# Shaping a minibinder against a DUF1877 family protein

Let us begin with a phenylalanine. It sits on a helix of our target, a DUF1877 family protein from Pirellulaceae, offering an oily ring between an aspartate and a glutamate.

Here is the target: MLGRGYYLALAREHAKRLFGMKEDAELAAFMDELKTAPEMKKSDRVLDIGSVWDPLHRIMTDGELDPSGGDFPESHIVLGGRQLHHGSDFSSILIRPDMVGFVSEALNGLKQIEVRAKFDALPASYTKPRGDKEFAELWLAVQKMRVFFDAAAENLEAVVFTVKYA

And here is our starting minibinder, 72 residues long: MSEEEEEELDEELERILERFLRYYEKALEKYGEDDGFVSEDFLSALKIFLARRAGRLEERRREEEEEEEEEE

That ring is the target's Phe102, flanked by Asp98 and Glu105. Two binder helices lie against it, while the loop between them reaches toward the target's Ala15, Lys16 and Phe19. All structures here are modeled, and every verdict on binding is a prediction drawn from them, not a measurement.

Each design is made from, and compared with, the best one so far, which we call the parent sequence.

## F42A

The binder's Phe42, on its second helix, rests against the target's Asp98 and Phe102. After F42A, the binder is predicted to bind far more loosely. No reliable bound arrangement emerges, presumably because a methyl group cannot fill the space the ring leaves.

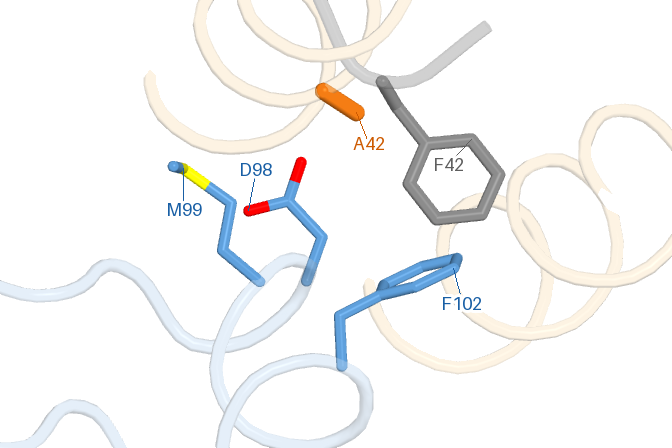
F42A beside target Asp98, Met99 and Phe102, with the old side chain gray, the new one orange and target residues blue. Here and below, any dashes link polar atoms that lie close in one sampled model; some don't hold up in repeat predictions, and the text doesn't count them.

## D35G/A45L

The binder's loop residue Asp35 grazes target Lys16 and Phe19, while Ala45, on the second helix, nestles against target Phe72 and Met99. With D35G/A45L applied, predicted binding is reduced. The binder's placement becomes uncertain. Leucine may crowd its neighbors, or glycine may slacken the loop.

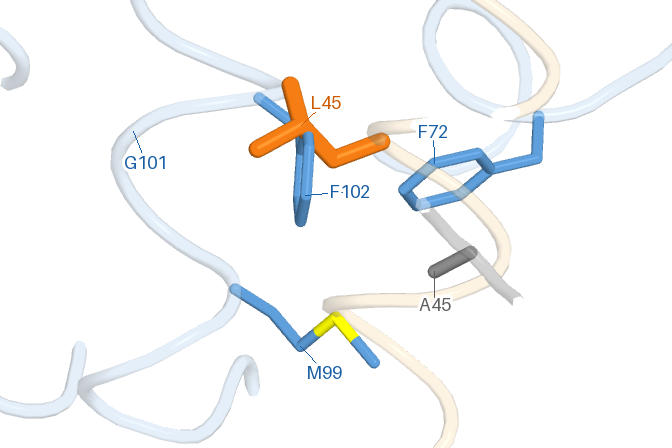
A45L, overlaid on the parent pose, near target Phe72, Met99 and Phe102.

## F42L

We return to the binder's Phe42, against target Asp98 and Phe102, now with leucine. Owing to F42L, the complex is predicted to weaken. Its geometry is unsettled, but the penalty is smaller than with alanine, suggesting that hydrophobic bulk partly substitutes for the ring.

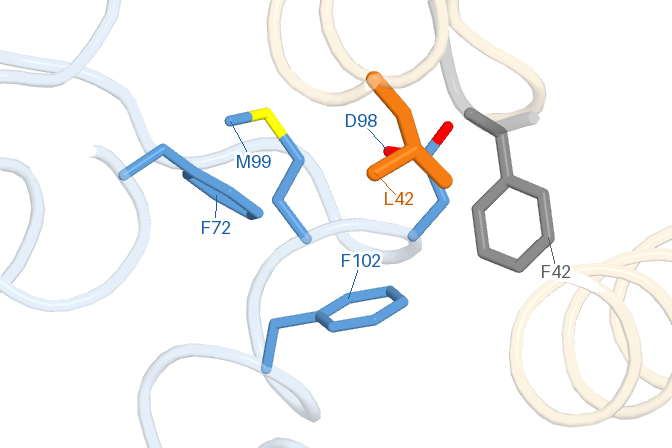
F42L among target Phe72, Asp98, Met99 and Phe102.

## V38Y/S39T/R52Y

In the binder's loop, Val38 brushes target Arg96 and Asp98, and Ser39 hydrogen-bonds to that aspartate. On the second helix, Arg52 bonds to the target's Phe72 backbone and pairs with its Glu74. Assessed for binding, the V38Y/S39T/R52Y variant is expected to hold less strongly than the parent sequence. We have no dependable contacts to inspect; lost charge and a crowded loop are both plausible causes.

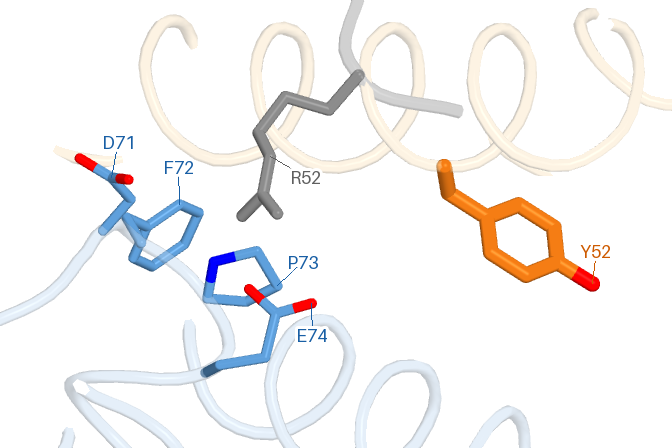
R52Y, overlaid on the parent pose, near target Phe72, Pro73 and Glu74.

## F49M/R52I/R53T

Along the binder's second helix, Phe49 covers target Pro73, Phe102 and Glu105, while Arg52 and Arg53 form salt bridges to target Glu74 and Glu105. The prediction flags F49M/R52I/R53T for a possible large affinity loss. No convincing complex appears, perhaps because a ring and two positive charges disappear together.

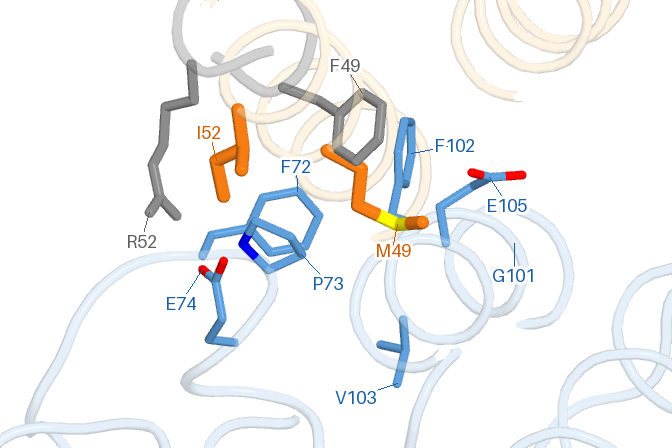
F49M and R52I, overlaid on the parent pose, near target Pro73, Glu74, Phe102 and Glu105.

## K26S/D41H/R52N

The binder's Lys26, on the first helix, leans on target Leu156; its Asp41 skims target Met99; and its Arg52 holds target Phe72 and Glu74. After K26S/D41H/R52N, the binder is predicted to bind more loosely. Where it sits is unclear. Asparagine cannot keep the salt bridge, though either companion replacement could also contribute.

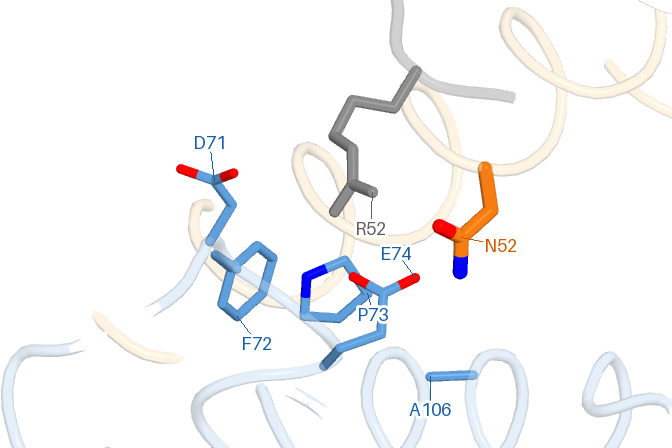
R52N, overlaid on the parent pose, near target Phe72, Pro73 and Glu74.

## D41N

Now take the binder's Asp41 alone, early in the second helix and only just reaching target Met99. With D41N applied, computed binding is much reduced. The model finds no trustworthy placement, and that faint contact does not explain so large an effect.

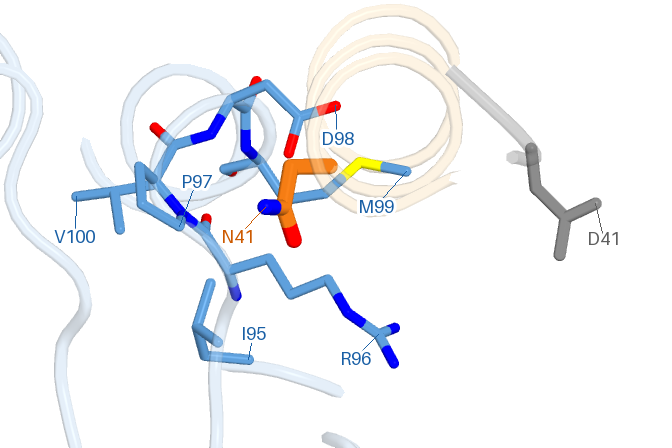
D41N, overlaid on the parent pose, near target Arg96, Asp98 and Met99.

## L46W/F49Y/R53M

The binder's Leu46 and Phe49 both press on target Phe102, and its Arg53 pairs with target Glu105. Owing to L46W/F49Y/R53M, the modeled complex weakens sharply. It has no well-defined arrangement. Larger rings may overfill the space around Phe102, and methionine gives up a charge.

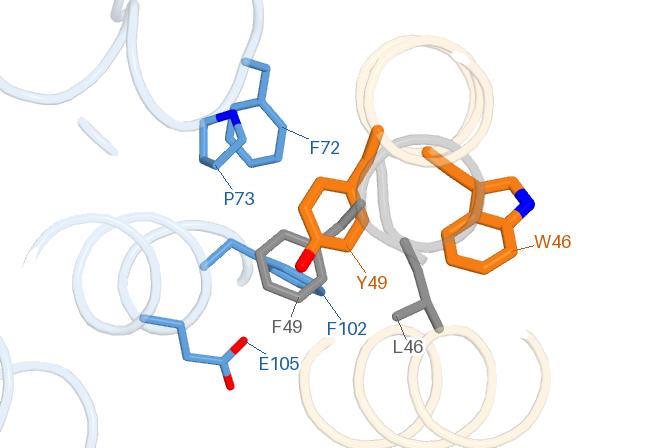
F49Y and L46W beside target Phe72, Pro73, Phe102 and Glu105.

## A45D

The binder's Ala45 tucks its methyl against target Phe72 and Met99. When we assess A45D, the variant is predicted to bind less strongly than the parent sequence. Its contacts are uncertain, but burying a carboxylate among oily groups is probably costly.

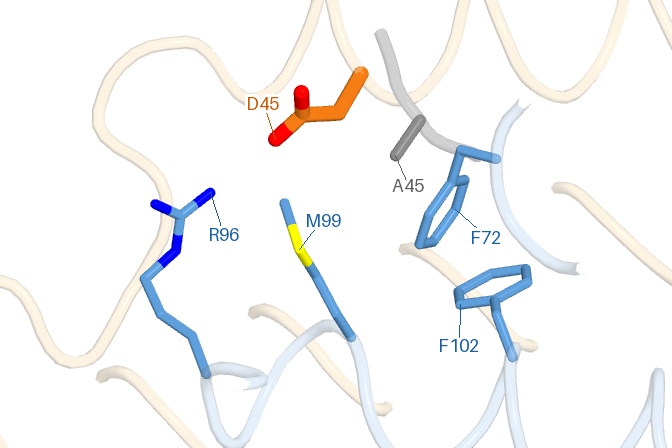
A45D among target Phe72, Arg96, Met99 and Phe102.

## F37E

Out on the binder's loop, Phe37 lies across target Ala15, Lys16 and Phe19. The computed flag on F37E is a possible steep drop in affinity. No clear docking survives, which suggests this patch needs hydrophobic cover more than a partner for its lysine.

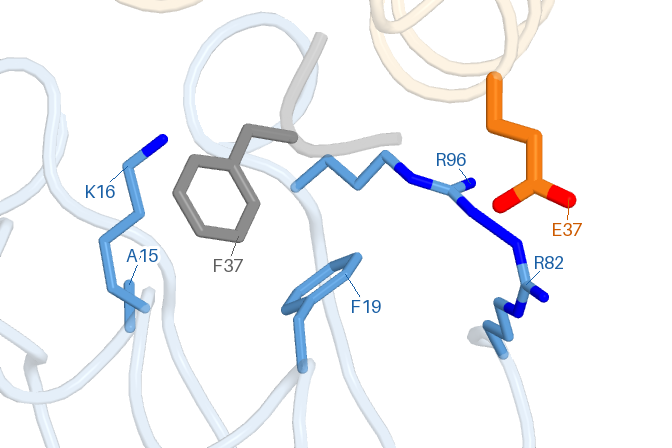
F37E, overlaid on the parent pose, near target Ala15, Lys16 and Phe19.

## Y23I

On the binder's first helix, Tyr23 touches target Gly101 and Leu156 and hydrogen-bonds to target Glu154. After Y23I, the binder is predicted to bind tighter, and this becomes the parent sequence.

Isoleucine settles on target Ala153 and the binder shifts. Its Arg15 now pairs with target Glu105, and its Arg19 reaches target Ser104 and Asp150, while its Tyr24, Lys26 and Ala27 lose packing contacts. A shorter side chain may let the helix seat more favorably, outweighing the lost hydrogen bond.

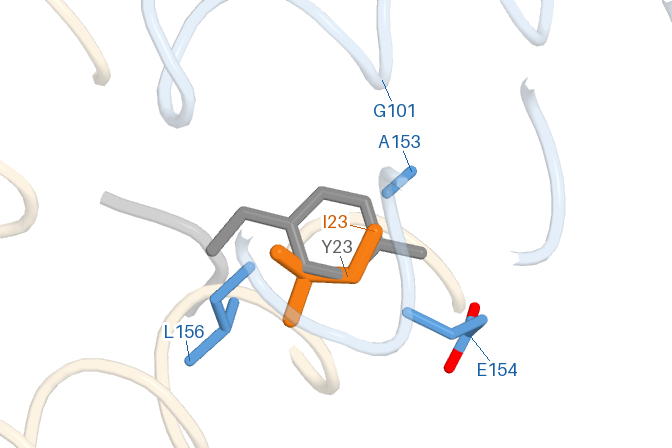
Y23I beside target Gly101, Ala153, Glu154 and Leu156.

## Y31W/R52K

In the shifted pose, the binder's Tyr31, late in the first helix, touches target Arg12 and Leu156, and its Arg52 keeps only the bond to the target's Phe72 backbone. With Y31W/R52K applied, predicted binding is enhanced, and we carry both forward.

Tryptophan spreads over target Ala11, Arg12, Ala15, Pro97 and Glu157 and hydrogen-bonds to the Leu156 backbone. Lysine retains the Phe72 bond, lies along target Pro73 and restores the bridge to Glu74. A broader ring and a better-placed charge could each help; we cannot divide the credit.

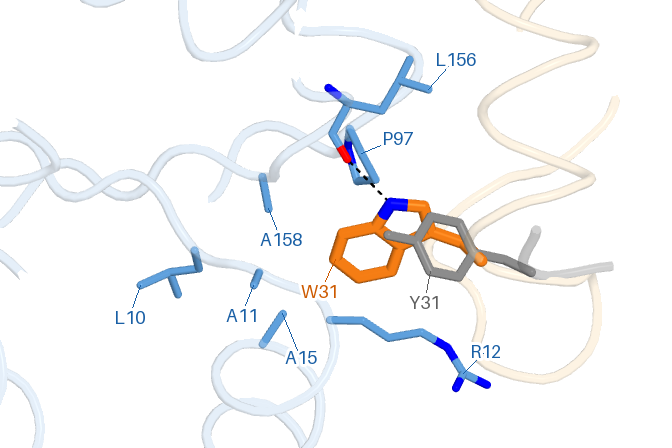
Y31W, with the old binder overlaid on the new pose, near target Arg12, Ala15, Pro97 and Leu156.

## E18K

The binder's Glu18, on the first helix, has no lasting contact with the target. Following E18K, the complex is predicted to hold about as before, so the parent sequence stays. Lysine finds no partner either, which probably explains why reversing the charge matters little.

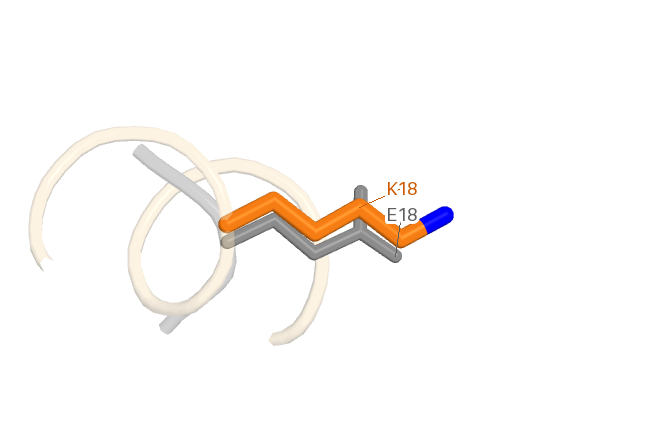
E18K, with no target residue near enough to draw.

## K52A

The binder's Lys52 engages target Phe72, Pro73 and Glu74. Assessed against the target, the K52A variant is expected to bind far less strongly than the parent sequence. Alanine keeps none of those contacts, and new ones elsewhere apparently fail to compensate. This single replacement argues that the target's loop rewards reach and positive charge.

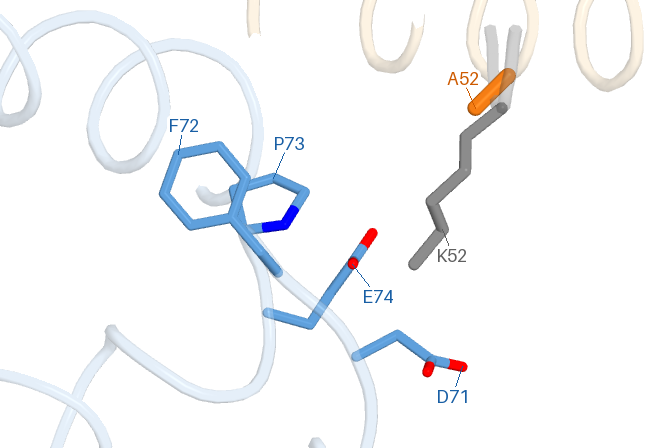
K52A beside target Asp71, Phe72, Pro73 and Glu74.

## F20L/F37Q

The binder's Phe20, on the first helix, meets target Gly101, Phe102 and Glu105. Its Phe37 now covers target Leu94 and Pro97 as well as Ala15, Lys16 and Phe19. The prediction flags F20L/F37Q for a possible large affinity loss. Leucine keeps Gly101 and Phe102, whereas glutamine leaves its patch and merely grazes target Arg96, making it the likelier cause.

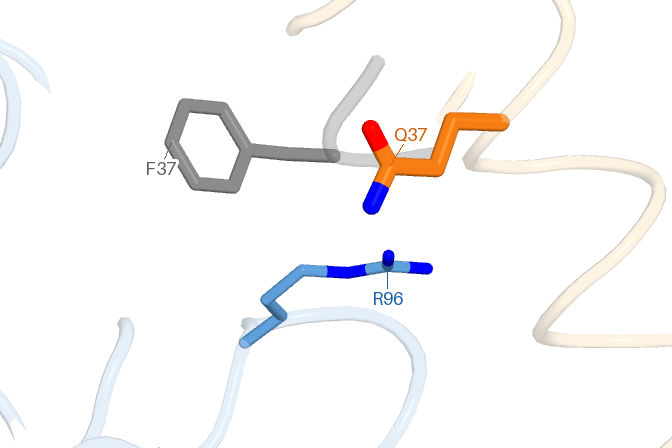
F37Q, with the old binder overlaid on the new pose, near target Arg96.

## K26Y/F42A/R53H

The binder's Lys26 again touches target Leu156, its Phe42 sits on target Asp98 and Phe102, and its Arg53 bridges to target Glu105. After K26Y/F42A/R53H, the binder is expected to bind much more loosely. It cannot be placed reliably. Given the earlier result for F42A alone, losing that ring may be explanation enough.

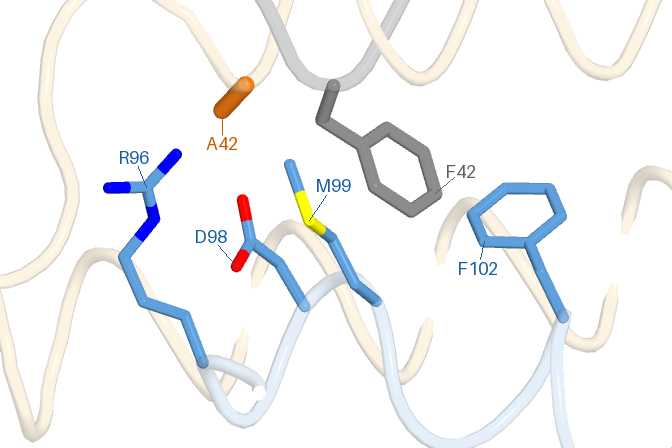
F42A near target Arg96, Asp98, Met99 and Phe102.

## F37K

This design puts lysine in place of the binder's Phe37, over the patch around target Ala15 and Phe19. With F37K applied, modeled binding is greatly reduced. Lysine makes no persistent contact, and the binder's Trp31 loses some packing. Acidic, neutral polar and basic replacements have now all accompanied large predicted losses, pointing to a need for nonpolar surface.

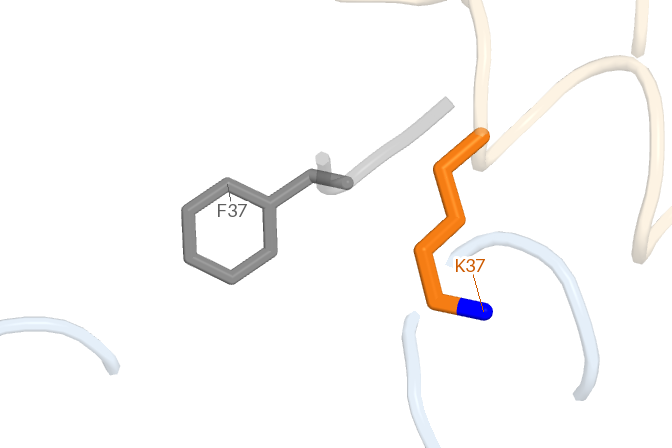
F37K, with the old binder overlaid on the new pose and no target residue near enough to draw.

## F20L

Now we change only the binder's Phe20, which touches target Gly101, Phe102 and Glu105. Owing to F20L, the modeled complex strengthens, giving us a new parent sequence.

Leucine keeps Gly101 and Phe102, the binder's Ile16 takes over against Glu105, and its Arg19 regains target Ser104 and Asp150. Those arginine contacts also appear in losing designs, so an easier fit for leucine may matter more. We can also infer that F37Q drives the loss in the earlier pair.

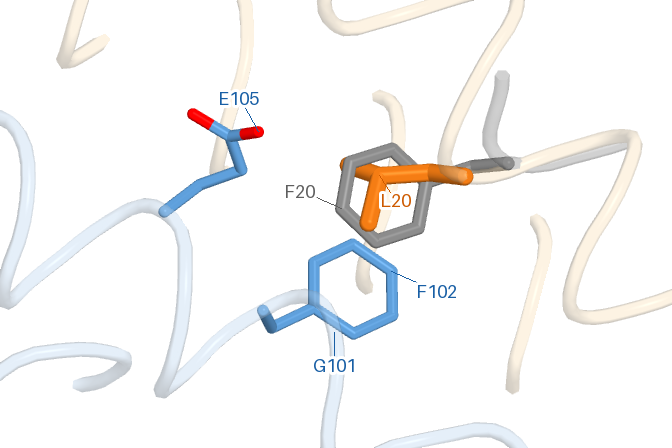
F20L beside target Gly101, Phe102 and Glu105.

## L9I/A27I/R56L

On the binder's first helix, Leu9 has no regular target partner and Ala27 touches target Asp98; on the second, Arg56 pairs with target Glu114. When we assess L9I/A27I/R56L, the variant is predicted to bind more strongly than the parent sequence, and we keep all three.

Ile27 extends across target Pro97, Asp98 and Leu156. Ile9 still has no partner, and Leu56 only brushes target Gly109. Fuller packing at position 27 is the most plausible reason, though no design isolates it.

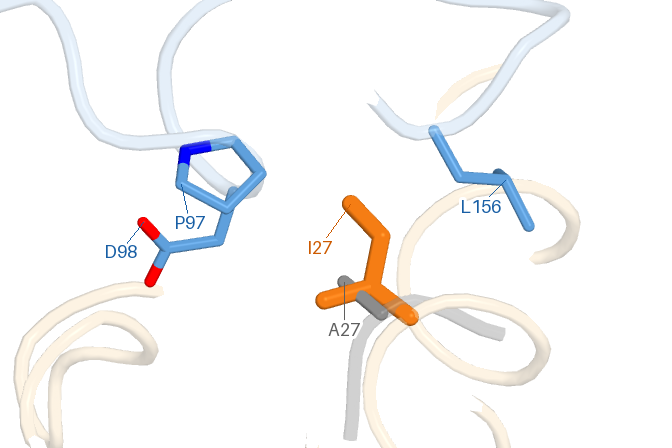
A27I beside target Pro97, Asp98 and Leu156.

## L9I/F20L/Y23I/A27I/Y31W/R52K/R56L

Together, these replacements give our best design, predicted to bind far better than the start, with a confidently modeled interface.

Here is its sequence: MSEEEEEEIDEELERILERLLRIYEKILEKWGEDDGFVSEDFLSALKIFLAKRAGLLEERRREEEEEEEEEE

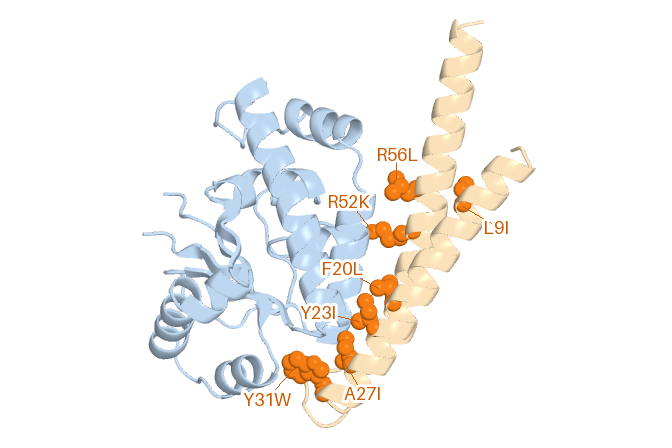
The whole final complex, with the target pale blue, the binder pale orange and side chains that differ from the start as orange spheres.

So what does this target want? Around its Phe102, the predictions favor a closely fitted hydrophobic cluster, with leucine at binder position 20 and phenylalanine at 42. Ala45, Leu46 and Phe49 complete that cluster, although the last two are only ever changed alongside other residues. Along the binder's first helix, the predictions favor isoleucine at 23, against target Ala153, and, with less certain credit, isoleucine at 27 and tryptophan at 31, near target Pro97 and Leu156.

At the edges, the predictions favor keeping the binder's Phe37 on the patch around target Phe19, and a long positive side chain at 52, here lysine, facing target Glu74. Binder arginines at 15 and 19 meet the target's other acidic residues, though neither is tested directly.

The predictions argue against shrinking the binder's Phe42, making position 37 polar, putting an acid at 45 or cutting 52 back to alanine. They also favor leaving its Asp41 alone, a reminder that a residue with little visible contact can still matter.